Target, a bacterial DUF985 domain-containing protein: MTADEVIALLGLVPHPEGGHFRETFRDPTEVAPGRAASTAIYFLLAKGERSHWHRVDAAEVWHWHGGAPLRLSVAADRATPETVTLGQNLAAGERPQAVVPAHAWQAAESLGDWTLVGCTVAPGFSFETFELAPPDFAP

Starting binder, a nanobody (VHH): EVQLVESGGGVVQPGGSLRLSCVASRITLSNFMIAWYRQTPGNQRDWLATIYGKRITRYADSVKGRFTVSRDNAKNTVYLQMNSLRPEDTALYYCRDDLEEYWGQGTLVTVSS

Predicted structure:
Amino acid sequence: MTADEVIALLGLVPHPEGGHFRETFRDPTEVAPGRAASTAIYFLLAKGERSHWHRVDAAEVWHWHGGAPLRLSVAADRATPETVTLGQNLAAGERPQAVVPAHAWQAAESLGDWTLVGCTVAPGFSFETFELAPPDFAP
Amino acid sequence: EVQLVESGGGVVQPGGSLRLSCVASRITLSNFMIAWYRQTPGNQRDWLATIYGKRITRYADSVKGRFTVSRDNAKNTVYLQMNSLRPEDTALYYCRDDLEEYWGQGTLVTVSS
């Protein structure tokens, strides 16, 4: 399947960080007024797309689902970013999930034609607390 | 019974300005993803701008620098400020909740001398 076919099949829409997403779960349980206990999305990055540096006020777990491996970069203190490769080839050092701590900068790119991941955030994701870095930002 | 209602359209001369409003009923704005589109007769609806949350915005190249999208949480309203209007901006303008795929009824903007 191509990236465009996956986007159409799953009803994904553009995300302001880059790539395409759809929220698949928003917990009706709230941990604070207006703040869901957790959320989950599908997120797709195609070749040449980048999830630009962003941060959220909650821990985020990336779950590899399909396609090519994905390079996830995390920078907690604007020090040298650390990377992990998300994928299914465990023998090559790929891991199917990784945690981004709350408030850490994160960025990502597919290492092939496309990558589909799930992203879970707890407490639940909100655009109100989502911070997208300026285009020229580098930690 | 979710509804989006556009208003603020009208007739304006080239170079003029208008502000469109999109009022949402029965929806909280905390995770809103509201987009503006326009349509001329015989054509598909063209995407113009999207606001995510309070202040994250994206614009089509055709309107970047001239149009600004914003929201007022207290009024459950998203605005499209249109400046430096041109005759080619004449269209029926819609707001849409892109995640839930709800459309408003549209408001007509005519730019003519």

The site spans the target's strand and loop residues from Val13 to Glu23, along with a loop carrying Phe127, Glu128 and Phe130. At the start, binder Met33 in CDR1 rests on target Val13 and Phe21, while CDR2 residues Tyr52, Ile56 and Arg58 gather around target Pro16. Binder Lys54 and Arg71 form salt bridges with target Glu128, and Glu101 in CDR3 forms one with target Arg22.

Numbering runs sequentially along each chain and follows no antibody scheme. Every structure, gain, loss and neutral effect here is computed rather than measured. Each variant is built on the reference, the best design so far, which is initially the starting nanobody.

S30R replaces a CDR1 serine that only grazes target Ser126 and Glu128. In a word, the predicted effect is neutral, and the reference stays. The variant cannot be placed reliably on the target, so there is no evidence that the arginine pairs with the nearby glutamate.

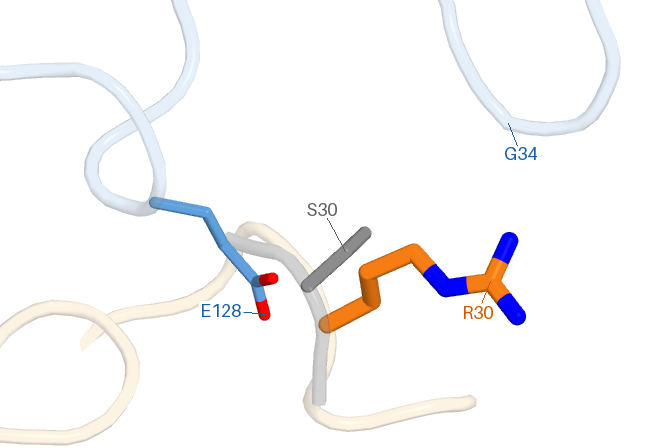
S30R near target Gly34 and Glu128, with the old side chain in gray, the new one in orange and target residues in blue. Throughout, dashed lines are the polar contacts of just the one model drawn; a bond that most other predictions lack is treated as absent in the text.

S30W+Y52D+I56L+R58F changes the same serine and the CDR2 residues around target Pro16. Binder Tyr52 also touches target Phe127, Ile56 touches Phe130, and Arg58 hydrogen-bonds to the Pro16 backbone. As a result of these substitutions, predicted affinity decreases. No dependable pose emerges. Placing aspartate against nonpolar rings may be costly, but its share cannot be separated out.

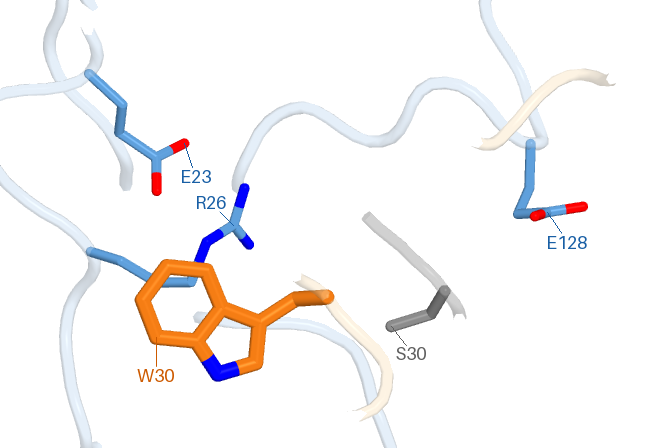
S30W, with the variant laid onto the reference pose, near target Glu23, Arg26 and Glu128.

N31K+F32S alters CDR1, where Asn31 brushes target Arg26 and residues 125 to 127, and Phe32 has no steady partner. Once the pair is introduced, the modelled interaction strengthens greatly, and this variant becomes the reference.

The pose shifts. Binder Lys31 hydrogen-bonds to the backbone of target Gly34, and Ser32 lightly touches Phe127. Binder Ser30 gains a hydrogen bond to target Glu128, Met33 reaches Phe127, and framework Trp47 meets Pro14. The binder gives up Lys54 packing and the Arg71 salt bridge at target Glu128, plus the Arg58 hydrogen bond to Pro16. The benefit may come from this overall reseating, and neither substitution can be credited alone.

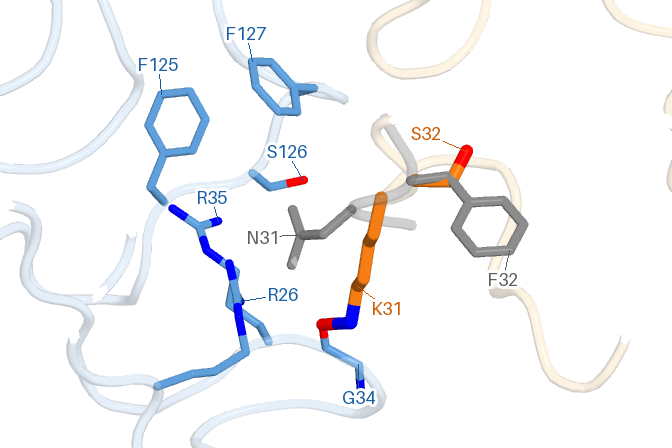
N31K+F32S with target Arg26, Gly34, Arg35, Phe125, Ser126 and Phe127.

L99I rearranges the branching of a CDR3 side chain that lies against target Glu23. The prediction is best summed up as neutral, so Leu99 stays. Ile99 has no steady contact, and binder Met33 leaves target Val13, suggesting that neither lost contact matters much in this setting.

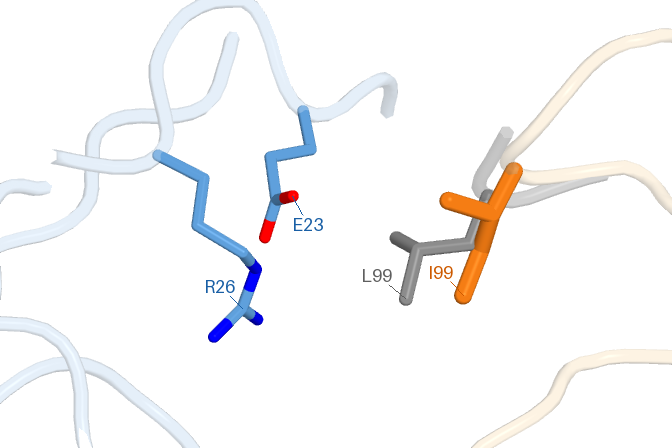
L99I beside target Glu23 and Arg26.

Y52M+G53V changes adjacent CDR2 residues. In the reference, Tyr52 hydrogen-bonds to the backbone of target Pro14 and contacts His15, Pro16 and Phe127, while Gly53 skims Phe127. With these substitutions, computed affinity falls. Met52 retains target Pro16 and Phe127, and Val53 also leans on Phe127, but the hydrogen bonds from binder positions 30, 31 and 52 disappear. The added nonpolar contact apparently fails to offset the wider disturbance.

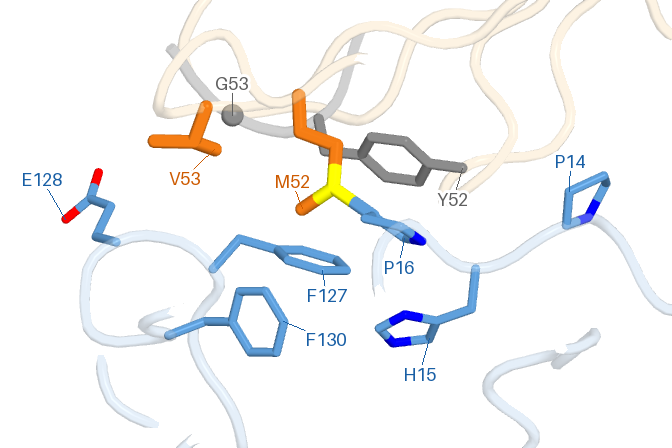
Y52M+G53V with target Pro14, His15, Pro16, Phe127, Glu128 and Phe130.

L99Y puts an aromatic ring in place of the leucine touching target Glu23. Once it is introduced, the predicted interaction strengthens, and Tyr99 joins the reference. The tyrosine still lies against Glu23, and binder Arg58 gains contact with target Pro14. Meanwhile binder Ser30 and Lys31 lose their hydrogen bonds, and Met33 leaves target Phe127. A broader side chain may cover the surface better, though the contacts do not clearly explain the gain.

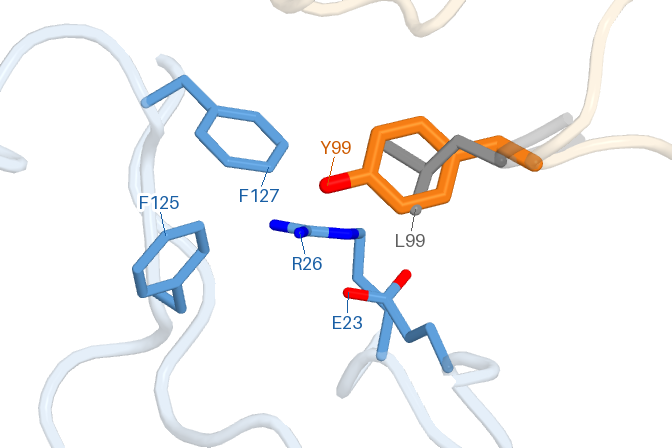
L99Y with target Glu23, Arg26, Phe125 and Phe127.

S30G+R96N+Y99W+E101D changes binder Ser30 and Arg96, which graze target Glu128 and Val13 respectively, along with Tyr99 on Glu23 and Glu101, the partner of Arg22. The computed verdict is much worse. Trp99 touches target Glu23 and Arg26, and Gly30 stays marginal, but Asn96 and Asp101 have no steady contacts. Aspartate keeps the charge with a shorter reach, so the lost salt bridge is a plausible contributor.

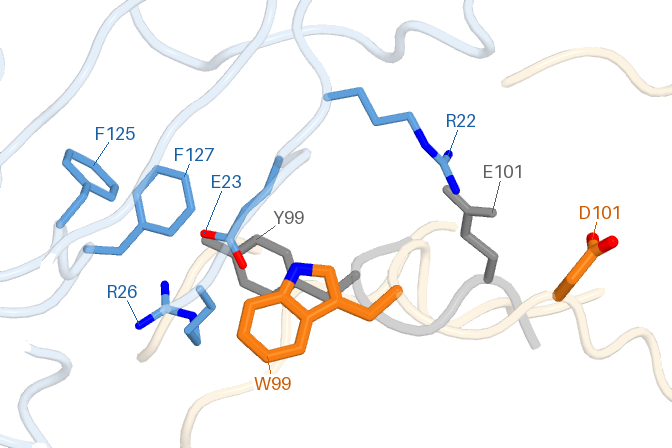
Y99W+E101D with target Arg22, Glu23, Arg26, Phe125 and Phe127.

E101Q alone swaps the carboxylate paired with target Arg22 for an amide of similar size. As a result, predicted affinity drops sharply. Gln101 makes only glancing contact with the arginine. Because length is preserved, the negative charge appears to be what matters.

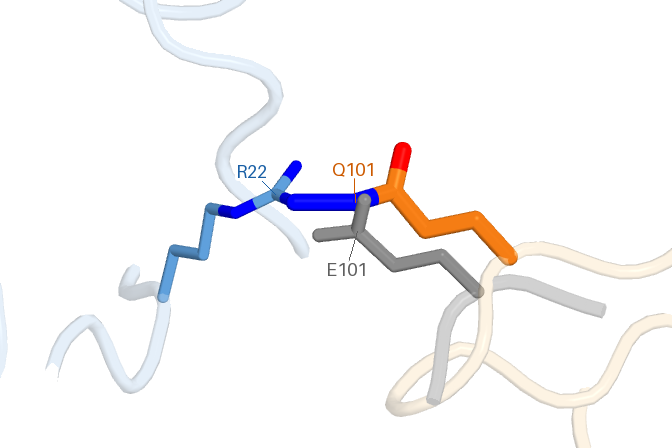
E101Q opposite target Arg22.

K54W replaces a CDR2 lysine that now only brushes target Glu128. With tryptophan in place, the modelled interaction weakens greatly. Trp54 finds no steady partner, and among other adjustments binder Arg58 moves its packing from target Pro14 to Pro16. Lysine may offer a longer-range attraction to the glutamate, but its slight direct contact does not account for so large a loss.

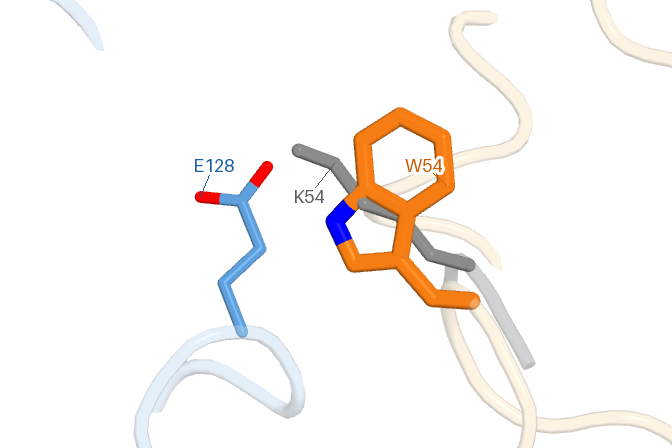
K54W near target Glu128.

S30R+Y99I changes the serine at the edge of target Glu128 and the tyrosine on target Glu23. In short, the prediction is far worse. Neither new side chain holds a steady contact. Both substitutions were neutral on earlier references, but isoleucine now displaces the more favorable tyrosine, which probably explains part of the drop.

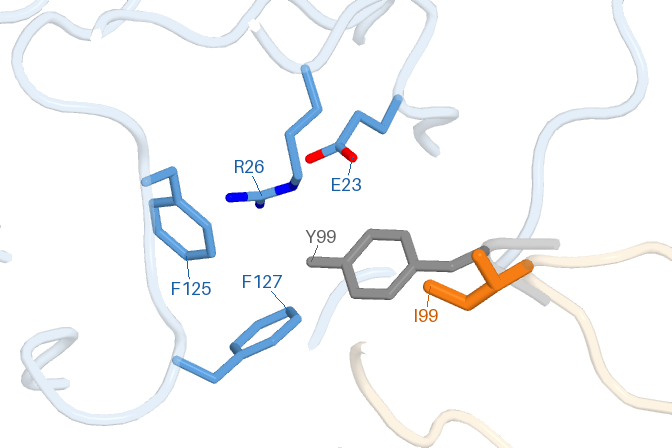
Y99I with target Glu23, Arg26, Phe125 and Phe127.

Y52K+Y99F replaces two binder tyrosines: Tyr52, which bonds to the target Pro14 backbone and covers Pro16 and Phe127, and Tyr99, which rests on Glu23. As a result, expected affinity decreases steeply. The binding geometry is uncertain. A charge among nonpolar rings is a likely burden, although losing the hydroxyl at position 99 may also count.

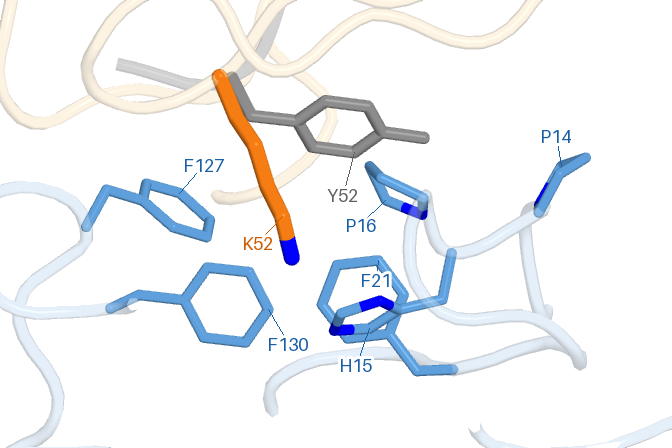
Y52K with target Pro14, His15, Pro16, Phe21, Phe127 and Phe130.

R58S+D98F removes an arginine that lies on target Pro14 and hydrogen-bonds to the backbones of His15 and Gly19, plus a CDR3 aspartate touching target Val13. Once both changes are made, the predicted interaction is far weaker, with no trustworthy pose. Serine is presumably too short to reach those backbone groups, and the bulk of phenylalanine may add to the cost.

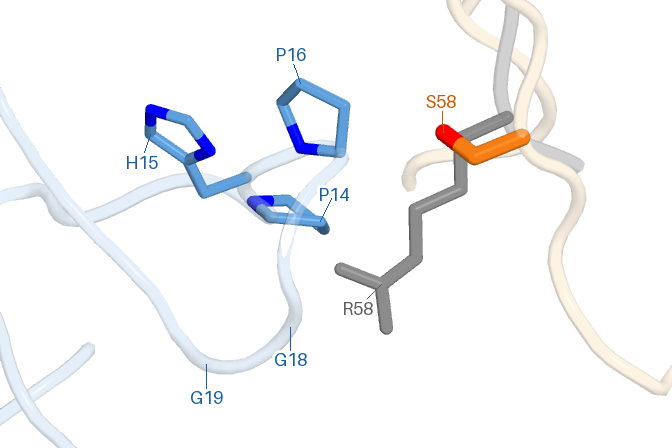
R58S with target Pro14, His15, Pro16, Gly18 and Gly19.

K31I+R58E+D98S+Y99F alters those same arginine and aspartate contacts, the tyrosine on target Glu23, and a lysine grazing target Gly34 and Glu128. Summed up briefly, the computed result is much worse. Again the binder has no reliable placement. Glutamate cannot donate arginine's hydrogen bonds to backbone carbonyls, which is one possible cause among several.

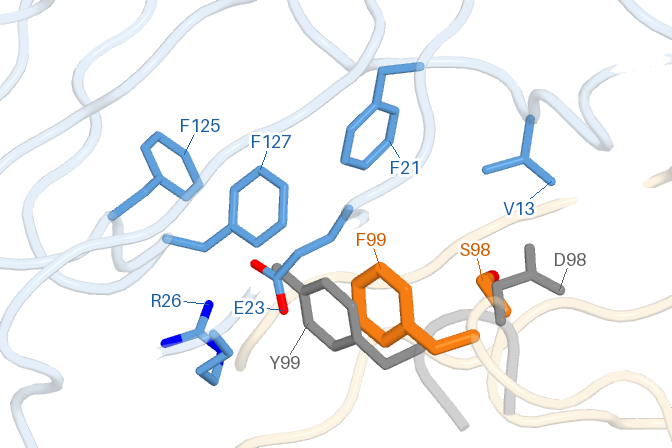
D98S+Y99F, with the variant laid onto the reference pose, near target Val13, Phe21, Glu23, Arg26, Phe125 and Phe127.

Y52R changes only the tyrosine that meets target Pro14, Pro16 and Phe127. As a result, modelled affinity falls a long way. No pose is secure enough to assign new contacts, but this isolated substitution supports the idea that the largely nonpolar patch tolerates a long, charged side chain poorly.

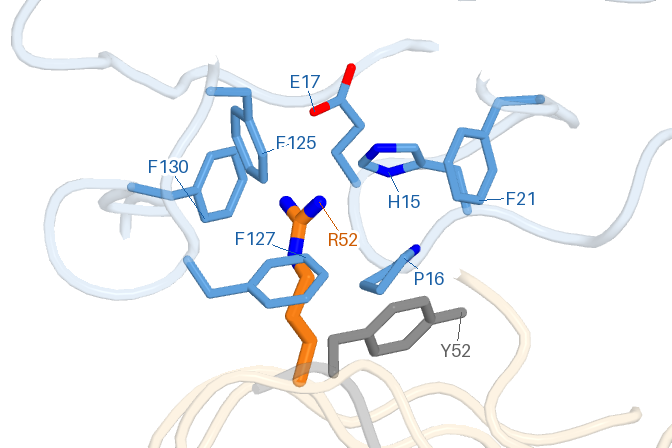
Y52R with target His15, Pro16, Glu17, Phe21, Phe125, Phe127 and Phe130.

E101H replaces the glutamate bridging to target Arg22. Once histidine is introduced, the predicted interaction weakens severely. His101 both hydrogen-bonds to Arg22 and lies against it, and binder Tyr52 adds packing with target Pro14 and His15. As with glutamine, a mostly uncharged side chain seems unable to stand in for the ion pair.

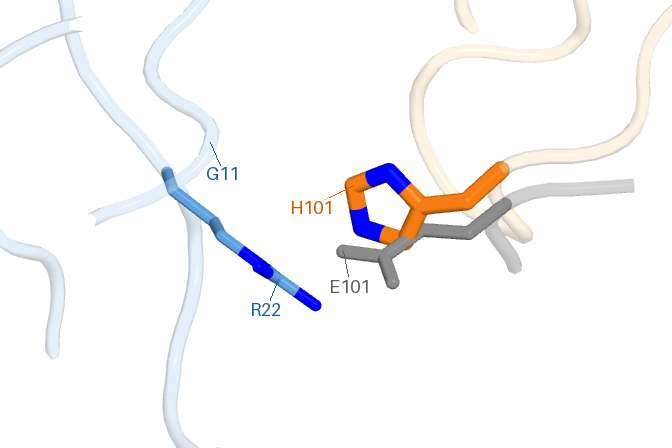
E101H with target Gly11 and Arg22.

Y52F+D98L+Y99Q+E101H changes the binder's partners for the target Pro14 backbone, Val13, Glu23 and Arg22, respectively. The prediction comes down to far worse. The pose is unresolved. E101H is already costly alone and could explain much of this, so little can be concluded about the other substitutions.

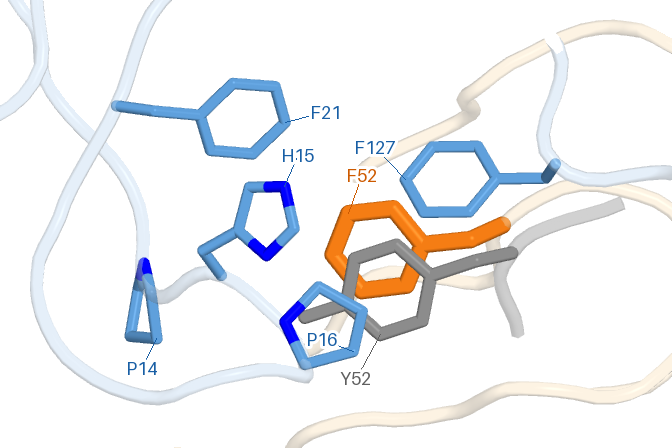
Y52F with target Pro14, His15, Pro16, Phe21 and Phe127.

L29I+M33L+Y52T+Y99I spans all three CDRs. Binder Leu29 has no steady contact, Met33 touches target Phe21, Tyr52 meets Pro14, Pro16 and Phe127, and Tyr99 lies on Glu23. As a result of the combination, predicted affinity increases, and it becomes the reference.

Ile29 still has no partner. Leu33 contacts target Pro16, Phe21 and Phe127, Thr52 keeps Pro16 and Phe127 without the Pro14 hydrogen bond, and Ile99 now reaches Phe21 and Phe127. Binder Ile56 trades target Pro16 for Leu132, while Arg58 trades Pro14 for Pro16 and Gly18. A smaller residue at 52 may let its neighbors close around the target's phenylalanines. That would explain why Ile99 finds partners it lacked before, though no variant isolates the effect.

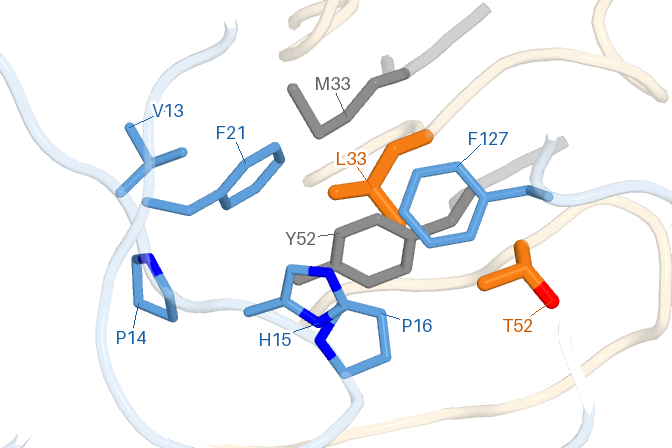
M33L+Y52T with target Val13, Pro14, His15, Pro16, Phe21 and Phe127.

T50I replaces a CDR2 threonine resting on target Pro16. Once it is introduced, the modelled interaction persists essentially unaltered, and Thr50 stays. Ile50 touches target His15 as well as Pro16, but binder Arg58 loses its Pro16 contact, so the changes may cancel.

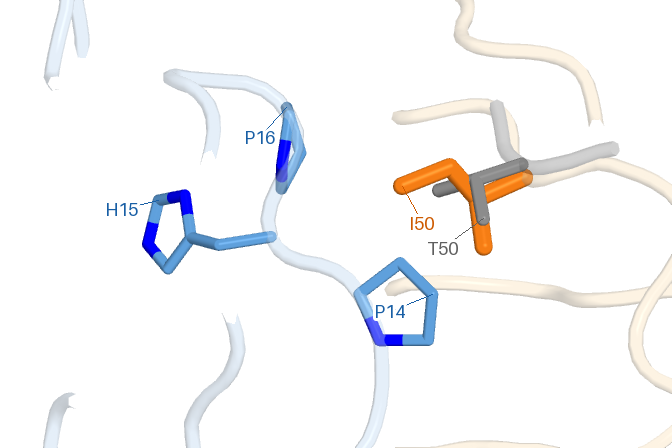
T50I with target Pro14, His15 and Pro16.

The best design overall carries L29I+N31K+F32S+M33L+Y52T+L99I. Its interface is modelled with confidence, and it is predicted to be far better than the start.

Final sequence: EVQLVESGGGVVQPGGSLRLSCVASRITISKSLIAWYRQTPGNQRDWLATITGKRITRYADSVKGRFTVSRDNAKNTVYLQMNSLRPEDTALYYCRDDIEEYWGQGTLVTVSS

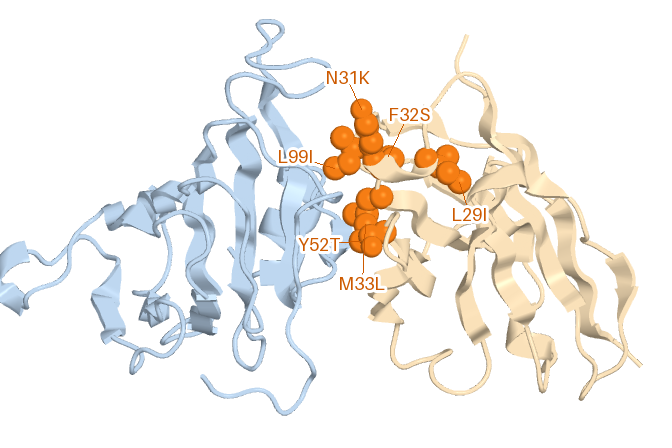
The whole final complex, with the target in pale blue, the binder in pale orange and side chains that differ from the start as orange spheres.

The predictions favor a binder that covers target Pro16, Phe21 and Phe127 with compact, uncharged side chains. Binder Leu33, Thr52 and Ile99 do this as a set, on a background containing the Lys31 and Ser32 pair. Around them, binder Trp47 meets target Pro14, Thr50 meets Pro16, Ile56 covers Phe130 and Leu132, and Asp98 rests on Val13.

At the polar positions, the predictions favor binder Glu101 for its salt bridge with target Arg22, and Lys54, which ends up against target Glu128 and bonded to its backbone. They also appear to favor binder Arg58 for hydrogen bonds to the target His15 and Gly19 backbones, although it is only ever replaced alongside other residues. The binder changes to avoid are a charge at 52, a neutral residue at 101, tryptophan at 54, and probably trading Tyr99 for isoleucine without the accompanying changes around it.